User: The target is the ESAT-6-like protein from Nocardiaceae.

Target sequence: MRCDPEQMHATATRISDLADEFWDDVETLRRDAESLMTAEWTGDASRTHAALWAEWVDSARQVAGALTEDAGLLHQAATEYRRTDDQNAGSISGTRLNMDF

Starting binder: MKKELKKLSKKEKKNYLKIFEKFINYLDMFIEAWSELYEILKNSDNSSDLTEKLIKIPEKRLKLLFKAKKQTEKIAKVLKELIEEE

Here is the predicted structure of the unmutated complex.
């Protein structure tokens, strides 16, 4: 079974769209949590809770950023698979896509 | 974390649970998409350098996604338990 560039493009697009939606919802949660902590909770407990939420949001932000970058790399890879197949070279060279993976 | 989440009203706990369950659904859809890509690359007859480099992407991302899902599920579980205790 060989790699299907069109399926890679479709998957990359789906990942990018989901990452954008995910990021928007993460920002909404961050704002809601910050508003709750400043309005409802005070003192050391509020600051400890804020640090927990900030850690979770930072982890979620890293996921969203990585997935967006990966989608771009997958689109480039799919294009290279397509171009090489069109040239009928018989094998795909890794040198064109020797990015940091 | 349980002590801090107890301070939320029942309405706030239910709202946050709904949001975290939505995030779990996103993470499941990401895991599905990356697993599909992993299988495409793993089952490829082409053992080129490109394929070997590309397969590392879903391997790394699946690890990140499962870790994030476990963290999110832990928070959601605590919220469910607190809501049921009321």
């Amino acid at each position: 079974m060989r790699c299907d560039p069109e399926q890679m493009h479709a998957t990359a697009t789906r990942i990018s769209d989901l990452a954008d939606e995910f990021w928007d919802d993460v920002e909404t949660l961050r704002r809601d949590a910050e508003s709750l902590m400043t309005a409802e909770w005070t003192g050391d407990a509020s600051r400890t809770h804020a640090a927990l939420w900030a850690e979770w949001v930072d982890s979620a932000r890293q996921v969203a950023g990585a997935l967006t970058e990966d989608a771009g790399l997958l689109h480039q890879a799919a294009t290279e698979y397509r171009r090489t197949d069109d040239q009928n070279a018989g094998s795909i060279s890794g040198t064109r896509l020797n990015m940091d993976f | 974390m349980k002590k801090e989440l107890k301070k939320l009203s029942k309405k706030e706990k239910k709202n946050y649970l709904k949001i975290f369950e939505k995030f779990i659904n996103y993470l499941d859809m990401f895991i599905e998409a990356w697993s599909e890509l992993y299988e495409i690359l793993k089952n490829s007859d082409n053992s080129s350098d490109l394929t070997e480099k590309l397969i590392k992407i879903p391997e790394k991302r699946l690890k990140l996604l499962f870790k994030a899902k476990k963290q999110t599920e832990k928070i959601a579980k605590v919220l469910k338990e607190l809501i049921e205790e009321e």

All structures and binding outcomes here are computed predictions, and none comes from an assay.

What happens on mutating the binder's aspartate 45 to glycine?

Expert: Asp45 lies in a loop, and its contacts are unknown because the starting binder cannot be placed reliably on the target. Predicted binding is about the same, so the start remains the incumbent. Removing the charge and loosening the loop leaves the placement unresolved.

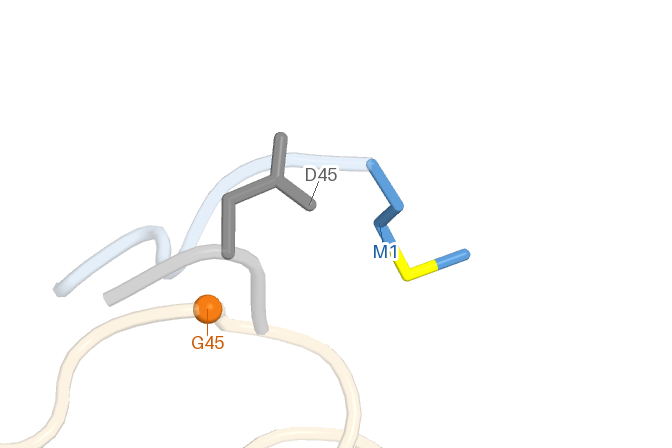
Aspartate 45 to glycine near target Met1, with the old side chain in gray, the new residue in orange and the target's residues in blue. Here and below, any dashes link polar atoms that lie close in one sampled model; only those that persist from model to model count as bonds in the text.

User: And aspartate 45 to leucine?

Expert: This puts a hydrophobic side chain at the same loop position. Again the prediction hardly moves, and the mutation is dropped. The binder still has no dependable position from which to read contacts.

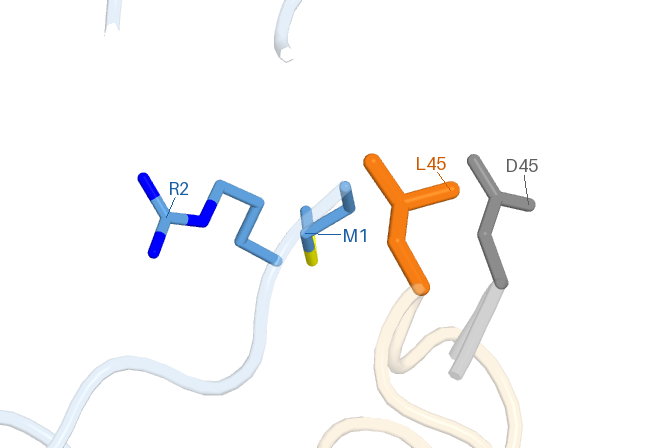
Aspartate 45 to leucine, with target Met1 and Arg2.

User: What about methionine 29 to leucine?

Expert: Met29 is in the binder's second helix, with no partner that can be assigned. The design is predicted to bind about as well as the incumbent, so methionine stays. The leucine rests against target Leu18, a reasonable hydrophobic pairing that brings no evident advantage.

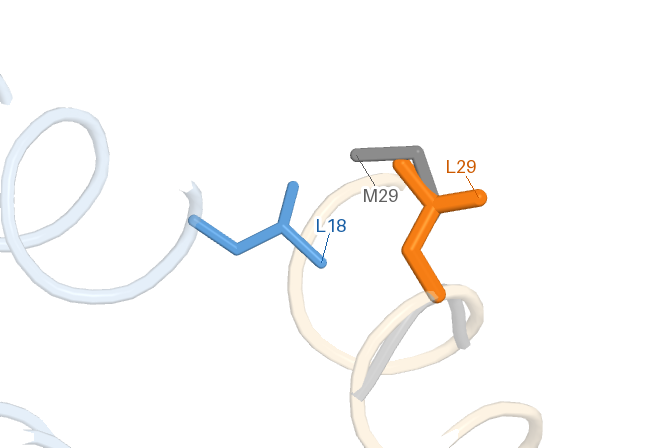
Methionine 29 to leucine, with target Leu18.

User: How does aspartate 45 to glutamine fare?

Expert: The loop aspartate, its partners still unknown, gives way to a neutral polar residue. Modelled binding is essentially unchanged, and the incumbent stands. Gln45 only grazes target Met1. With glycine, leucine and glutamine all making little difference, this position seems unimportant in the starting binder.

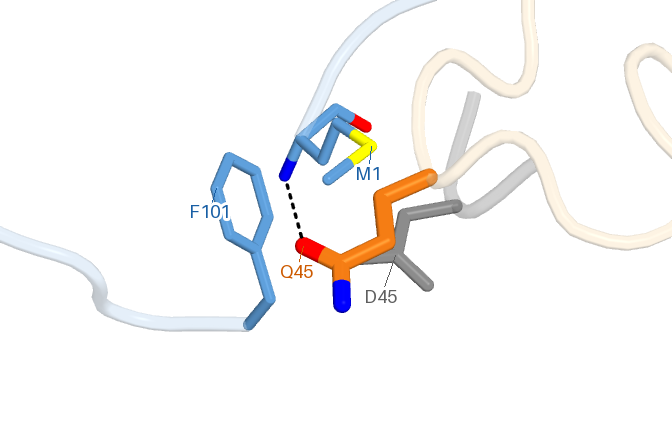
Aspartate 45 to glutamine, with target Met1 and Phe101.

User: What does glutamate 32 to glycine do?

Expert: Glu32 sits in the binder's second helix, also without reliable contacts. This design is predicted to bind better and becomes the incumbent. Gly32 makes no consistent contact with the target, so contacts do not explain the gain. Glycine usually destabilizes a helix, but shedding a negative charge may help near an acidic target.

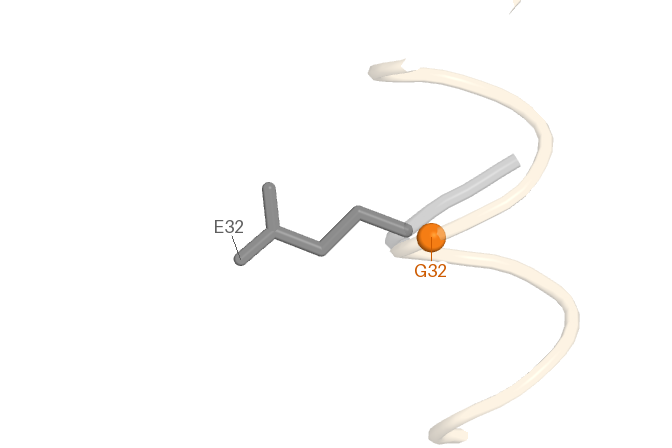
Glutamate 32 to glycine, with no target residue close enough to draw.

User: With Gly32 in place, what about glutamate 4 to lysine?

Expert: Glu4, in the binder's first helix, leans on target His49. With the charge reversed, the design is predicted to bind worse and is set aside. It no longer settles into a reliable position, which may mean that the incumbent's fit is easily disturbed.

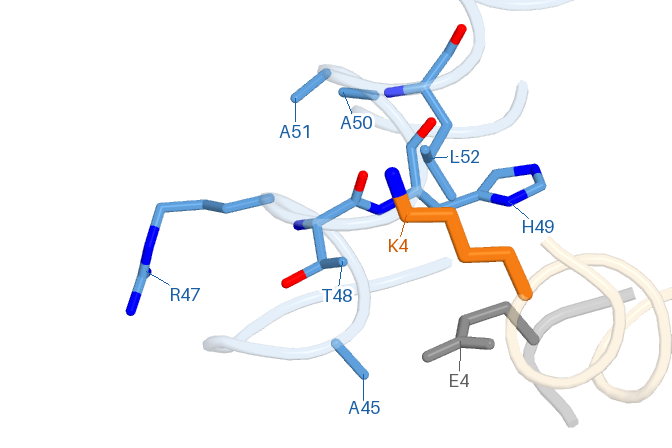
Glutamate 4 to lysine, laid onto the earlier design's pose, with target residues including Thr48, His49 and Leu52.

User: And phenylalanine 23 to isoleucine?

Expert: Phe23 reaches from the binder's second helix to target Phe22, Asp25, Val26, Leu29 and Trp56. The prediction is for worse binding, so phenylalanine stays. The variant's placement is uncertain. A smaller, branched side chain probably cannot cover this largely hydrophobic patch as the ring does.

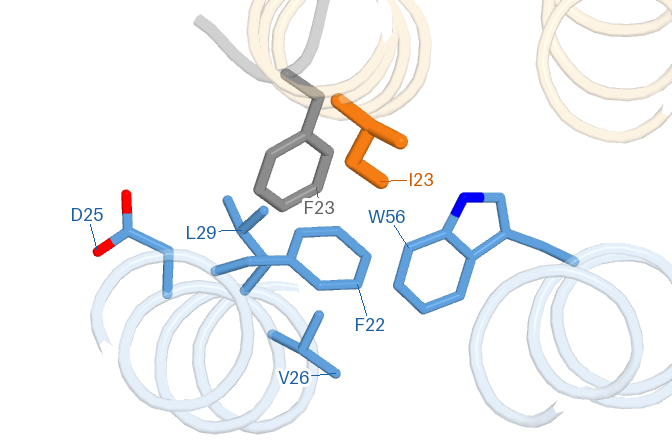
Phenylalanine 23 to isoleucine, with target Phe22, Asp25, Val26, Leu29 and Trp56.

User: What comes of alanine 33 to glutamate?

Expert: Ala33, further along that binder helix, touches target Ile15. The design is predicted to bind far better and takes over as incumbent. Glu33 keeps that contact and adds a salt bridge to target Arg14. The likely reason for the gain is that glutamate is long enough to lie against the hydrophobic neighbor while reaching the positive charge.

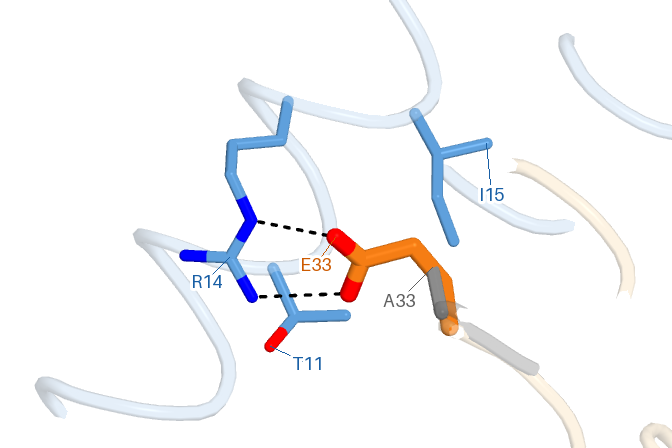
Alanine 33 to glutamate, with target Thr11, Arg14 and Ile15.

User: What does glutamate 4 to lysine do in the binder carrying Gly32 and Glu33?

Expert: Here Glu4 lies against target Thr48 and Leu52. This time the design is predicted to bind better, and Lys4 joins the incumbent. The lysine has no lasting target contact, but other contacts rearrange. Binder Leu8 meets target Glu40, and binder Lys74 and Ile75 meet target Leu52, while binder Tyr16 and Gln71 leave target Trp53 and Trp56, respectively. The benefit may therefore be indirect. Since the same mutation hurts without Glu33, its effect depends on the surrounding design.

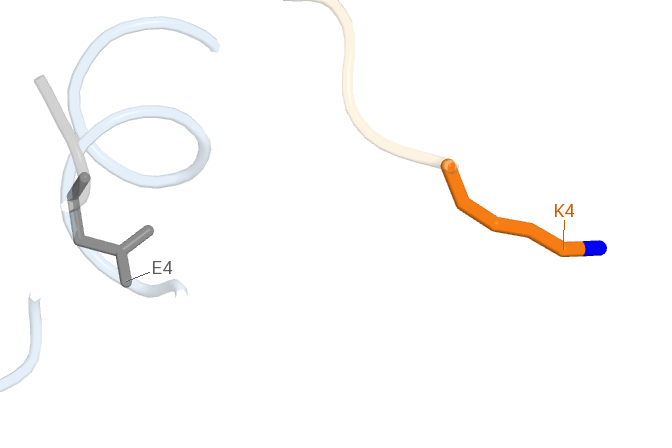
Glutamate 4 to lysine, with the old binder laid onto the new pose and no target residue near enough to draw.

User: How about tyrosine 26 to isoleucine?

Expert: Tyr26, in the binder's second helix, sits against target Glu21, Phe22 and Asp25 and hydrogen-bonds to that aspartate. Predicted binding is far worse, and the incumbent holds. Ile26 still touches target Phe22 and Asp25 but loses Glu21 and the hydrogen bond. The binder shifts: its Tyr16 moves to target His49 and Leu52, its Tyr16 and Phe20 leave target Leu29, and its Leu8 leaves target Glu40. The tyrosine probably helps hold the helix in register.

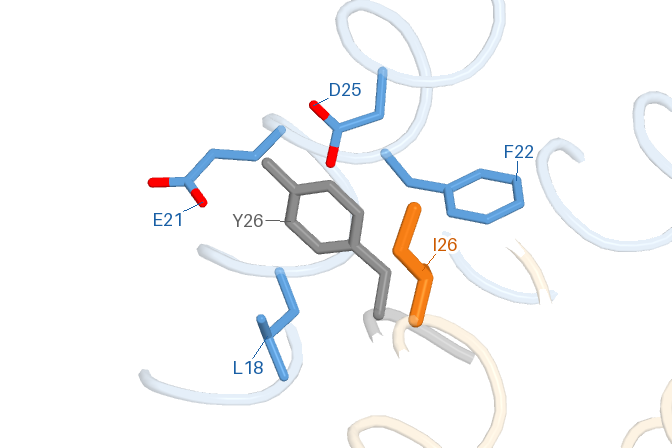
Tyrosine 26 to isoleucine, with target Leu18, Glu21, Phe22 and Asp25.

User: And lysine 74 to glutamate?

Expert: Lys74, in the binder's third helix, contacts target Leu52. The two designs are predicted to bind about equally, so lysine remains. Glu74 touches the same leucine, suggesting that the contact uses the side chain's carbon stem and depends little on charge.

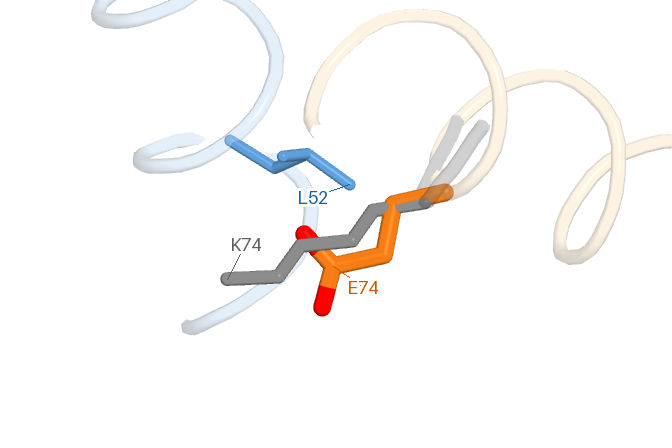
Lysine 74 to glutamate, with target Leu52.

User: What happens with leucine 27 to isoleucine?

Expert: Leu27, in the binder's second helix, nestles against target Val63. The design is predicted to bind far worse and is discarded. Ile27 has no stable target partner, and the contacts of binder Leu8 with target Glu40 and binder Lys74 with target Leu52 disappear. Isoleucine is the same size as leucine but branches closer to the backbone, which may spoil its reach or its fit in the helix.

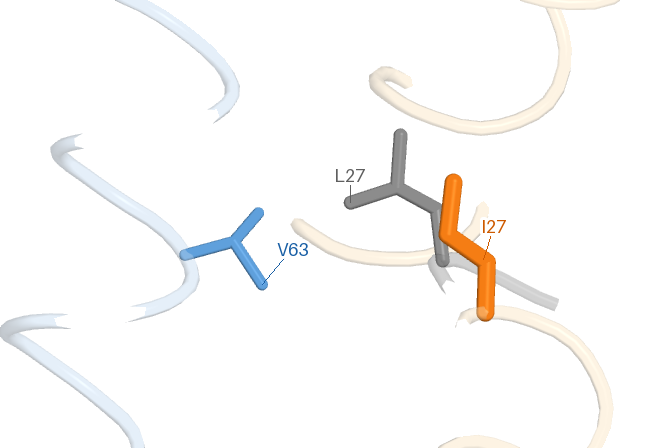
Leucine 27 to isoleucine, with target Val63.

User: What about phenylalanine 23 to leucine?

Expert: The binder's Phe23 still spans target Phe22, Asp25, Val26, Leu29 and Trp56. Far worse binding is predicted, so the ring is kept. Of those partners, Leu23 retains only Phe22 and Trp56. Among other rearrangements, binder Tyr16 and Phe20 come off target Leu29, and binder Leu8 trades target Glu40 for Thr48. Leucine suits helices well, so the trouble it shares with isoleucine is probably too little coverage of the patch.

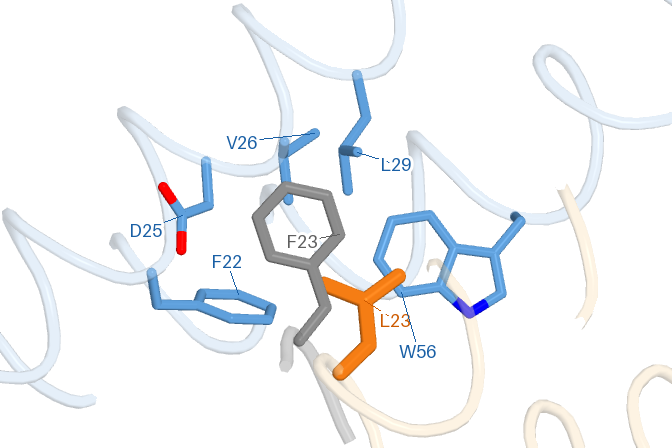
Phenylalanine 23 to leucine, with target Phe22, Asp25, Val26, Leu29 and Trp56.

User: How does asparagine 46 to aspartate turn out?

Expert: Asn46, in the loop between the binder's second and third helices, just brushes target Tyr81. The design is predicted to bind better, making it the incumbent. Asp46 touches that tyrosine just as lightly, while binder Leu8 and Val78 lose contact with target Glu40 and Trp41, respectively. These contacts do not account for the improvement.

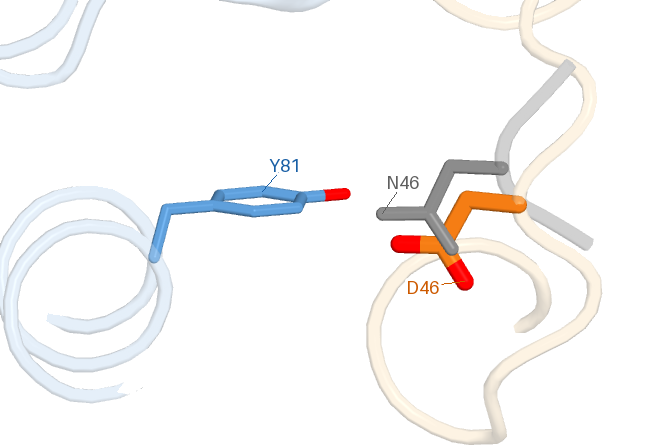
Asparagine 46 to aspartate, with target Tyr81.

User: And tryptophan 34 to phenylalanine?

Expert: Trp34, in the binder's second helix, lies across target Ile15, Leu67 and Asp70. There is no appreciable change in predicted binding, and tryptophan stays. Phe34 keeps the same partners, although binder Lys7 loses its packing against target Glu40. A smaller aromatic ring appears sufficient here.

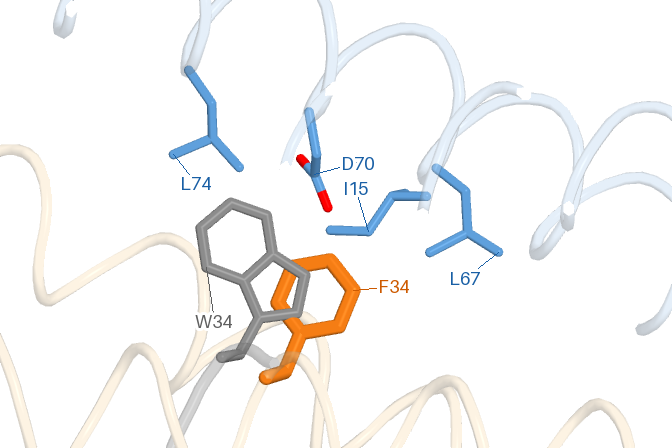
Tryptophan 34 to phenylalanine, with target Ile15, Leu67, Asp70 and Leu74.

User: What does tyrosine 26 to phenylalanine do?

Expert: Binder Tyr26 contacts target Glu21, Phe22 and Asp25, with a hydrogen bond to Asp25, and the mutation removes its hydroxyl. The design is predicted to bind far worse, leaving the incumbent in place. The variant cannot be positioned with confidence, so its contacts are unknown. Neither isoleucine nor phenylalanine offers a side-chain hydrogen bond, which points to that bond as the likely requirement.

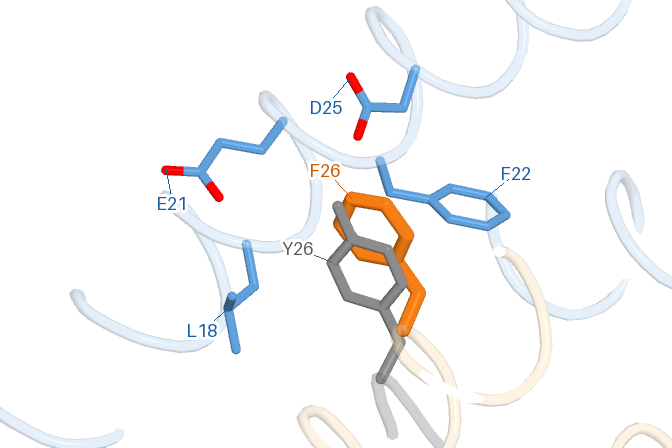
Tyrosine 26 to phenylalanine, with target Leu18, Glu21, Phe22 and Asp25.

User: What about phenylalanine 23 to valine?

Expert: This replaces the binder's ring amid target Phe22, Asp25, Val26, Leu29 and Trp56. Modelled binding is far worse, and the mutation is rejected. Val23 reaches only target Phe22 and Trp56. Binder Glu12 now touches target Leu36 and comes near the like charge of target Glu40, against which binder Lys7 no longer rests. As with isoleucine and leucine, the side chain probably leaves the patch underfilled.

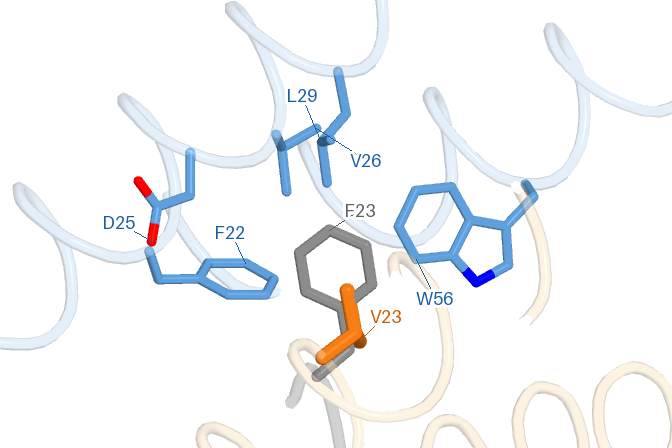
Phenylalanine 23 to valine, with target Phe22, Asp25, Val26, Leu29 and Trp56.

User: Which design is best overall?

Expert: It is the one combining glutamate 32 to glycine, alanine 33 to glutamate, glutamate 4 to lysine and asparagine 46 to aspartate. It is predicted to bind far better than the start, with a confidently modelled interface.

Final binder: MKKKLKKLSKKEKKNYLKIFEKFINYLDMFIGEWSELYEILKNSDDSSDLTEKLIKIPEKRLKLLFKAKKQTEKIAKVLKELIEEE

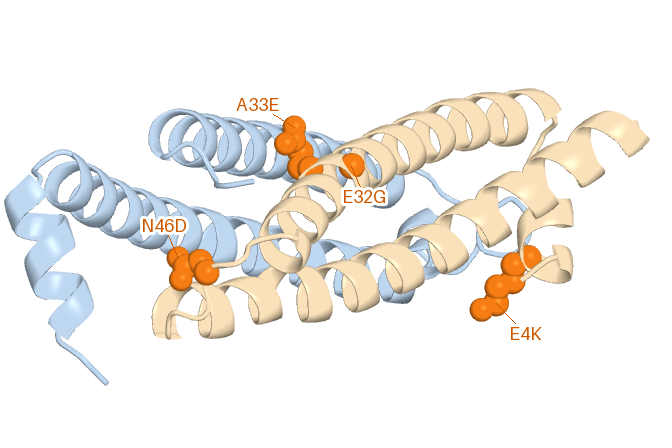
The final complex, with the target in pale blue, the binder in pale orange and the side chains that differ from the start as orange spheres.

User: What does this target want from a binder?

Expert: The predictions favor large hydrophobic side chains laid along the target's helices. The binder's second helix needs a ring at Phe23 to cover the patch around target Phe22 and Trp56, and prefers leucine to isoleucine at position 27, while position 34 accepts tryptophan or phenylalanine. Binder Tyr16 and Phe20 also cover target Leu29 and Trp53, and binder Phe30 covers target Leu18, Ala19, Phe22 and Leu67, though no mutation tests them.

Beside that core, the predictions favor matched polar partners: the hydroxyl of binder Tyr26 for target Asp25, and the acid of binder Glu33 for target Arg14. Binder Lys7, Lys22 and Arg61 form salt bridges with target Glu40, Asp25 and Asp70, respectively, and the binder's third helix adds hydrophobic contact through Leu50, Leu54, Ile57, Leu64 and Ile75, all likewise untested. Binder Gly32, Lys4 and Asp46 are favored without a clear direct cause, and Lys4 only once Glu33 is present, so they may not transfer to other designs.

The predictions argue against smaller aliphatic residues at binder position 23, losing the hydroxyl at 26, and isoleucine at 27, however conservative those mutations look.